# Mutating a minibinder against a GrpB family protein

The target is a GrpB family protein from Priestia, possibly a single domain of it: MLGLERGLVKLEPYNDKWSKLFDEERELLSSQLKELIIAIEHVGSTSIEGTFAKPIIDIAIGVSSLDRVIKIGEKVKGIGYFEVPVNIDGKHVFAKSKENKITHFLHIITYNQNLWRDQIYFRDYLRSFPDSKLEYVKLKEELAKKYPNDVISYTNEKKKFVDSILKKAKKL

The starting design is a 74-residue minibinder: MSNFSPRFKRLVEALQKGDYETAQKIVSESTLKQIDEFLKEISENIKELFSLLSEQKIAALVYLVDSRSPDGPQ

The binder's fourth helix lies across a largely hydrophobic target patch that includes Phe82, Pro85, Val86 and Phe105. Its third helix runs past target Tyr154, Lys54 and Asn100, and its tail reaches target Leu11.

All structures and outcomes here are computed, with effects inferred by comparing predicted interfaces rather than measured. Every mutation is in the binder, and each variant is built on and compared with the working design, the best so far.

## Ala59→Gly and Asp71→Asn

Ala59, in helix 4, rests on target Phe82, and Asp71, in the tail, on target Leu11. Modelled with the target, the variant seems a stronger binder and becomes the working design.

The pose shifts. Asn71 hydrogen-bonds to target Lys140 and, through backbone, Lys54, while binder Val62 and Tyr63 gain hydrophobic contacts. Glycine may let the helix settle closer, though either mutation could be responsible.

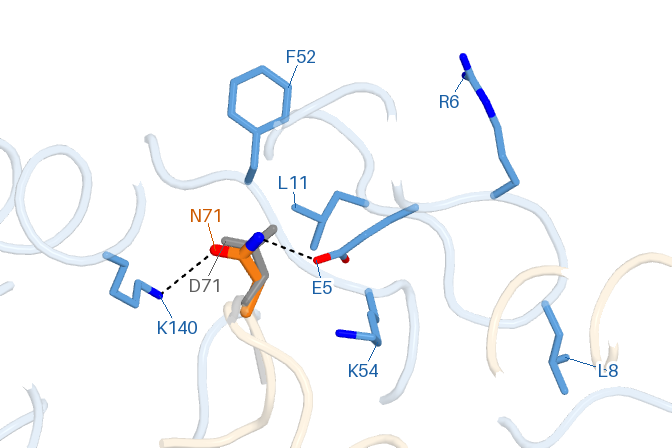
Asp71→Asn near target Leu11, Lys54 and Lys140, with the old side chain gray, the new one orange and target residues blue. Only one of the repeated predictions is pictured each time, with dashes for its possible hydrogen bonds; the description keeps to bonds found in a majority of the models.

## Ser30→Leu, Ser43→His, Ile46→Val and Ala60→Tyr

Ser30, Ser43 and Ile46 graze target Val151, Arg6 and Asn100, respectively; Ala60 sits against target Pro85. Following these mutations, the binder is predicted to bind more weakly.

Val46 and Tyr60 contact the target, but the pose moves and binder Gln56 and Ile58 lose their packing. Disturbing helix 4 may outweigh the gains.

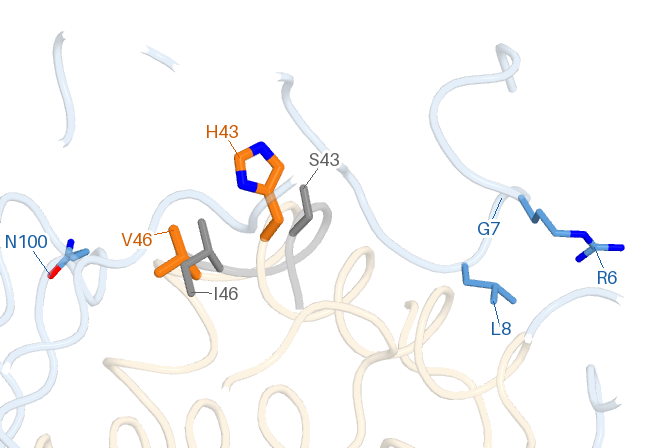
Ser43→His and Ile46→Val near target Arg6 and Asn100.

## Ser30→Asp and Asn71→Glu

Loop residue Ser30 skims target Val151, while Asn71 bonds to target Lys54 and Lys140. With both replaced, the target is expected to find a far looser partner.

The variant cannot be placed reliably, so no contacts explain the result.

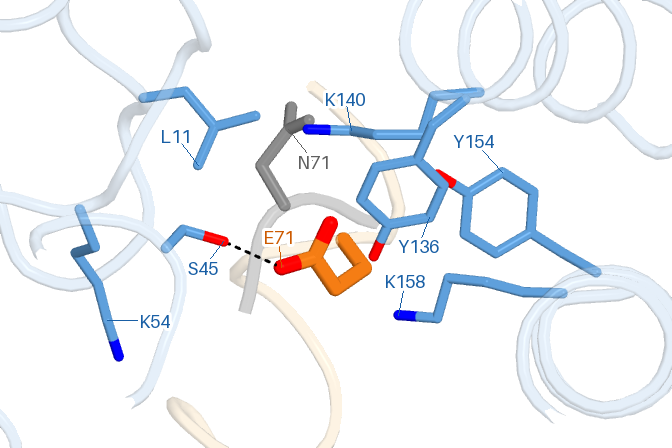
Asn71→Glu near target Leu11, Lys54 and Lys140.

## Leu39→Glu and Ile46→Gln

In helix 3, Leu39 brushes target Val9 and Lys54, and Ile46 brushes target Asn100. Predicted binding is higher, and both mutations carry forward.

Glu39 forms a salt bridge with target Lys54, and Gln46 lies against target Lys101, which binder Phe50 now also reaches. Polar side chains probably suit these lysine-bearing loops better than lightly engaged hydrophobic ones.

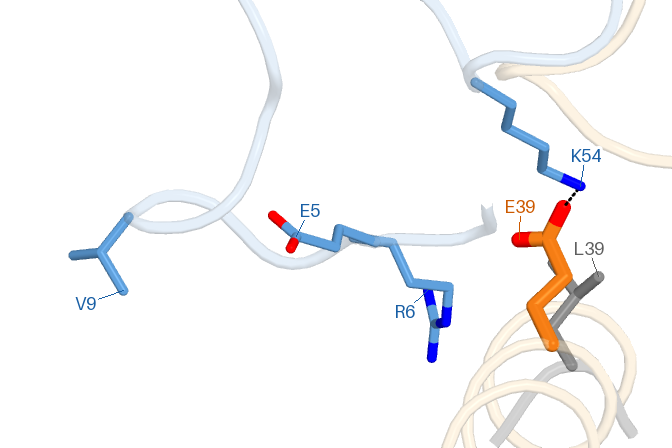
Leu39→Glu near target Val9 and Lys54.

## Gln24→Glu and Gln46→Leu

Gln24, in helix 2, lightly meets target Asn87 and Ile88; Gln46 leans on target Lys101. The variant's modelled binding trails the working design's.

Glu24 has no lasting contact, Leu46 only grazes the target, and binder Phe50 loses target Lys101. Glutamine may better support that corner of the interface.

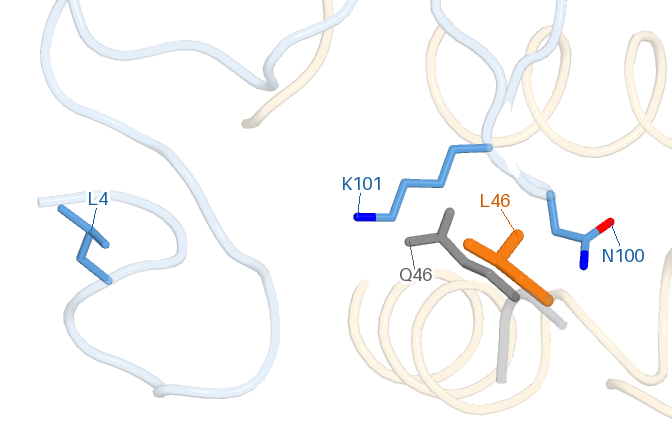
Gln46→Leu near target Asn100 and Lys101.

## Ser43→Leu, Gln46→Leu, Phe50→Gln and Val62→Met

Ser43 grazes target Glu5, Gln46 meets target Lys101, Phe50 covers target Ser97, Asn100 and Lys101, and Val62 fits against target Ile102 and Phe105. The computed outcome is a steep decline.

In a shifted pose, neither leucine holds a contact, Gln50 only skims target Asn100, and Met62 loses target Phe105. These combined packing losses are the likely cause.

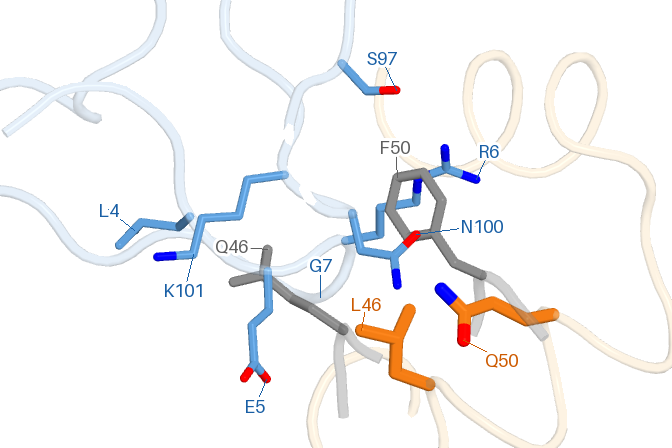
Phe50→Gln and Gln46→Leu near target Ser97, Asn100 and Lys101.

## Tyr20→Gln and Ser69→Tyr

Tyr20, in helix 2, lies over target Pro85 and Val86; Ser69, in the tail, brushes target Lys54. In the modelled complex, this variant looks like a weaker binder.

Gln20 hydrogen-bonds to the backbone of target Pro85 but gives up Val86, while Tyr69 reaches target Leu11. These gains may not repay the lost aromatic surface.

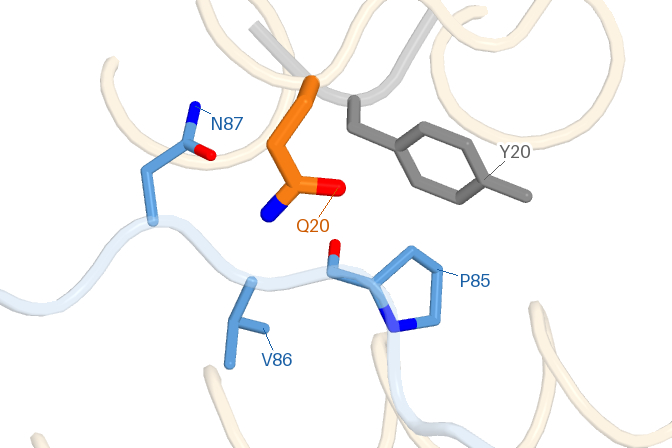
Tyr20→Gln near target Pro85 and Val86.

## Ser43→Asp and Phe50→Gly

Ser43 hardly meets target Glu5, whereas Phe50 spans target Ser97, Asn100 and Lys101. After these mutations, the binder is predicted to bind much more weakly.

Neither new residue keeps a contact. Glycine is the likelier culprit, since it removes a whole ring and tends to destabilize helices.

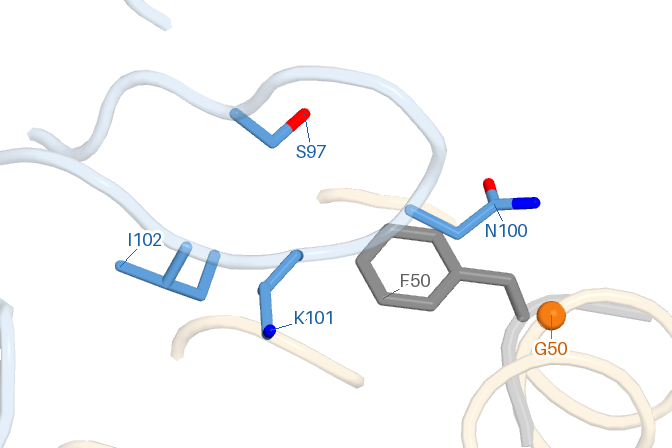
Phe50→Gly near target Ser97, Asn100 and Lys101.

## Gly59→Val and Leu64→Glu

Gly59 skims target Phe82, Val84, Ile102 and Phe105, and Leu64 rests on target Val86 and Ile88. The target is expected to find this variant a far looser partner.

No dependable complex emerges. Valine may crowd a tight space, or glutamate may force charge against a hydrophobic surface.

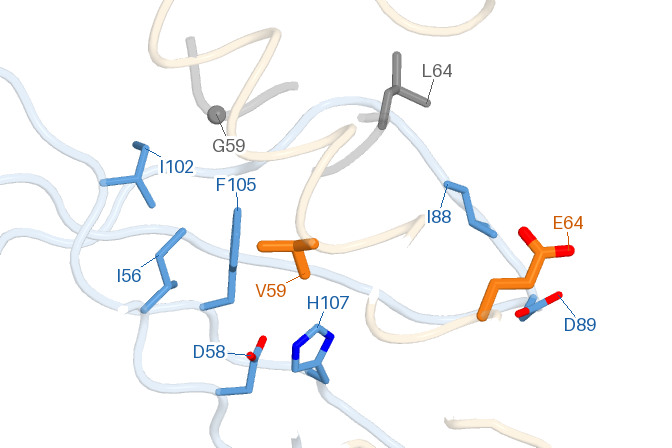
Gly59→Val and Leu64→Glu, laid onto the working design's pose, near target Ile88, Ile102 and Phe105.

## Leu32→Glu and Ser69→Ala

Leu32, in helix 3, contacts target Ala144 and Tyr154 and shares a backbone hydrogen bond with Pro148; Ser69 brushes target Lys54. Predicted binding holds about steady, and the working design stays.

The pose shifts, and Ala69 grazes target Lys140. Glu32 keeps the packing and hydrogen-bonds to target Tyr154, perhaps offsetting the lost backbone bond.

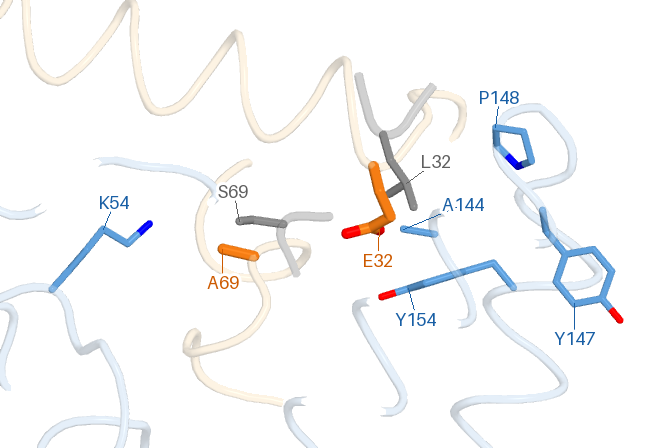
Leu32→Glu and Ser69→Ala near target Lys54, Ala144 and Tyr154.

## Gln46→Phe and Glu55→Tyr

Gln46 lies against target Lys101, and Glu55, in helix 4, against target Phe82. Computed binding falls behind the working design's.

Phe46 reaches target Asn100 and Lys101, and Tyr55 keeps Phe82. The contacts do not explain the decline.

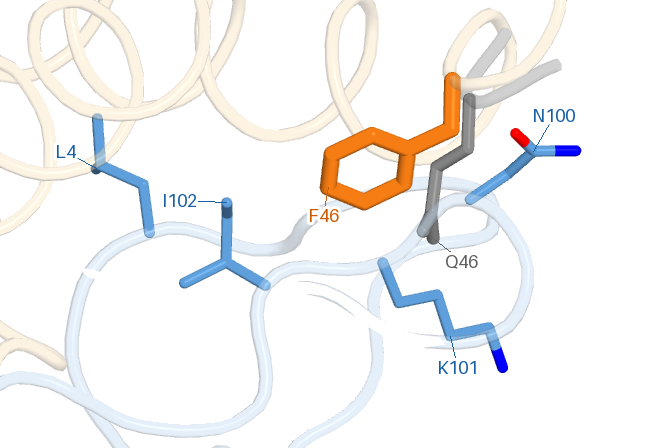
Gln46→Phe near target Asn100 and Lys101.

## Ser43→Asp, Lys47→Glu, Arg68→Ala and Pro73→Ser

Ser43, Lys47 and Arg68 graze target Glu5, Asn100 and Val151, respectively; Pro73 shares a backbone hydrogen bond with target Ser45. The predicted outcome is an improvement, and all four mutations join the working design.

The new residues touch only lightly, but binder Tyr63 gains a hydrogen bond to target Lys91. A more negative binder may suit this lysine-rich site. Asp43 is tolerated here, which further implicates Phe50→Gly in the earlier decline.

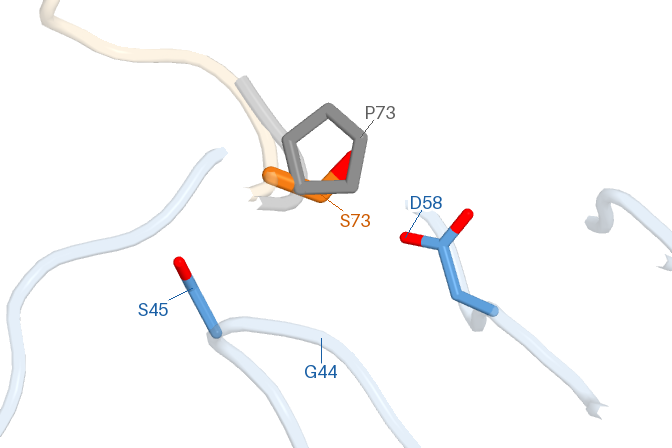
Pro73→Ser near target Gly44, Ser45 and Asp58.

## Glu37→Arg, Gln56→Phe, Ala60→Ser and Val62→Tyr

Glu37 has no regular partner. Gln56 contacts target Pro85, Ala60 skims target residues 84–86, and Val62 meets target Ile102 and Phe105. The modelled variant appears a much weaker binder.

Phe56 adds contacts, but Tyr62 loses target Phe105 and binder Ile58 leaves target Ile102. Like methionine, tyrosine may be too large at position 62.

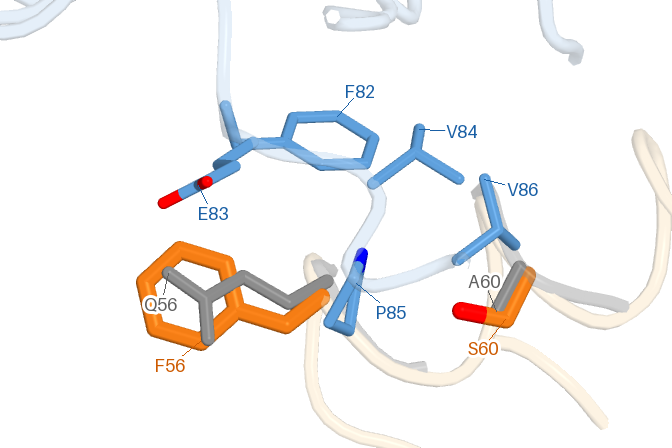
Gln56→Phe and Ala60→Ser near target Phe82, Glu83 and Pro85.

## Glu39→Leu, Lys40→Leu, Glu47→Met and Asn71→Phe

Glu39 pairs with target Lys54, Lys40 has no lasting contact, Glu47 brushes target Asn100, and Asn71 rests on target Leu11. With these mutations, the binder is predicted to bind far more weakly.

Its placement is uncertain. Losing the salt bridge may contribute, but Leu39 allowed a defined pose earlier, so the other hydrophobic replacements probably matter too.

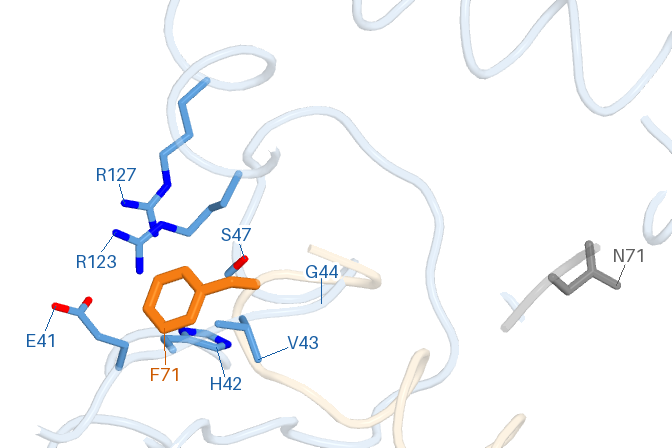
Asn71→Phe, laid onto the working design's pose, near target His42, Val43 and Arg123.

## Ser30→Tyr and Glu39→Asp

Ser30 grazes target Val151, and Glu39 forms its salt bridge with target Lys54. The target is expected to find a much looser partner in this variant.

Tyr30 still only grazes, while Asp39 bridges both target Lys10 and Lys54. Binder Tyr63 loses its bond to target Lys91, but the contacts hardly explain so large a drop.

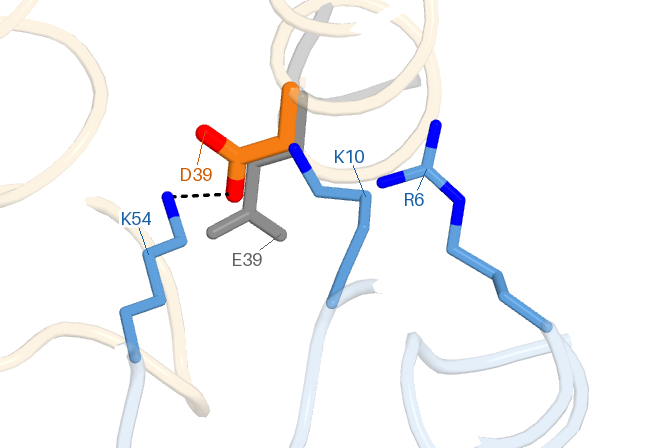
Glu39→Asp near target Lys10 and Lys54.

## Tyr63→Trp and Asp66→Phe

Tyr63 nestles among target Val84, Val86, Ile88, Val93 and Phe105 and hydrogen-bonds to Lys91; Asp66 pairs with target Lys54. Predicted binding is far lower.

Both new rings make contact, but the hydrogen bond and salt bridge disappear. Extra bulk apparently cannot replace these polar interactions.

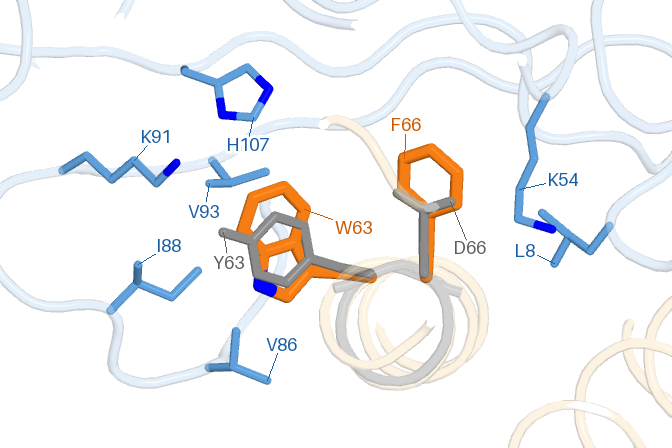
Tyr63→Trp and Asp66→Phe near target Lys54, Lys91 and Val93.

## Ser30→Tyr and Gly72→Glu

Ser30 skims target Val151, and Gly72, in the tail, skims target Ser45. Modelled binding lags far behind the working design's.

Glu72 gains a salt bridge with target Lys158, so contacts offer no explanation. Tyr30 now features in two large declines, though never alone; losing glycine's flexibility could also matter.

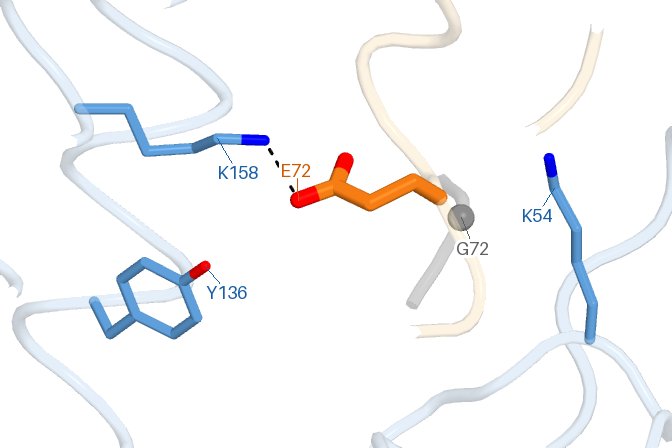
Gly72→Glu near target Tyr136 and Lys158.

## Glu55→Gln and Pro70→Glu

Glu55 rests on target Phe82, and Pro70 on target Tyr154. The computed outcome is a decline.

Both contacts persist, but binder Leu32 loses its packing against target Pro148. Proline's rigidity or Glu55's charge may have been helping.

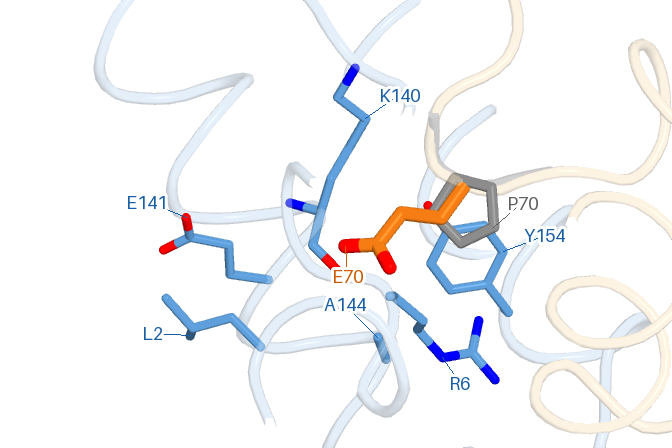
Pro70→Glu near target Ala144 and Tyr154.

## What this target wants from a binder

The best design carries Leu39→Glu, Ser43→Asp, Ile46→Gln, Lys47→Glu, Ala59→Gly, Arg68→Ala, Asp71→Asn and Pro73→Ser. It has a confidently modelled interface and is predicted to bind far better than the start: MSNFSPRFKRLVEALQKGDYETAQKIVSESTLKQIDEFEKEIDENQEELFSLLSEQKIGALVYLVDSASPNGSQ

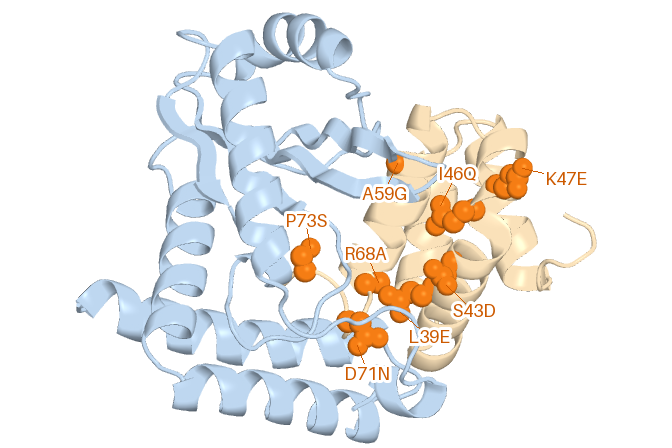
The final complex, with the target pale blue, the binder pale orange and side chains that differ from the start as orange spheres.

Because mutations came in groups, preferences at single positions are inferences. The predictions favor a close-fitting helix 4 on the target's hydrophobic patch: tiny Gly59, compact Val62, hydrophobic Ile58 and Leu64, and Tyr63, which both packs and hydrogen-bonds to target Lys91. On either side, they favor aromatic Tyr20 over target Pro85 and aromatic Phe50 by target Ser97 and Asn100.

They also favor acidic Glu39 and Asp66 around target Lys54, polar Gln46 beside target Lys101, and Asn71 by target Leu11. Binder Leu32 and Pro70 cover target Tyr154, although position 32 appears to accept glutamate.

The changes to avoid, by these predictions, are bulk at 59 or 62, charge at 64, removal of the ring at 50, hydrophobic replacements for the polar contacts, and probably substitutions of Ser30. An added contact or salt bridge does not by itself ensure better predicted binding.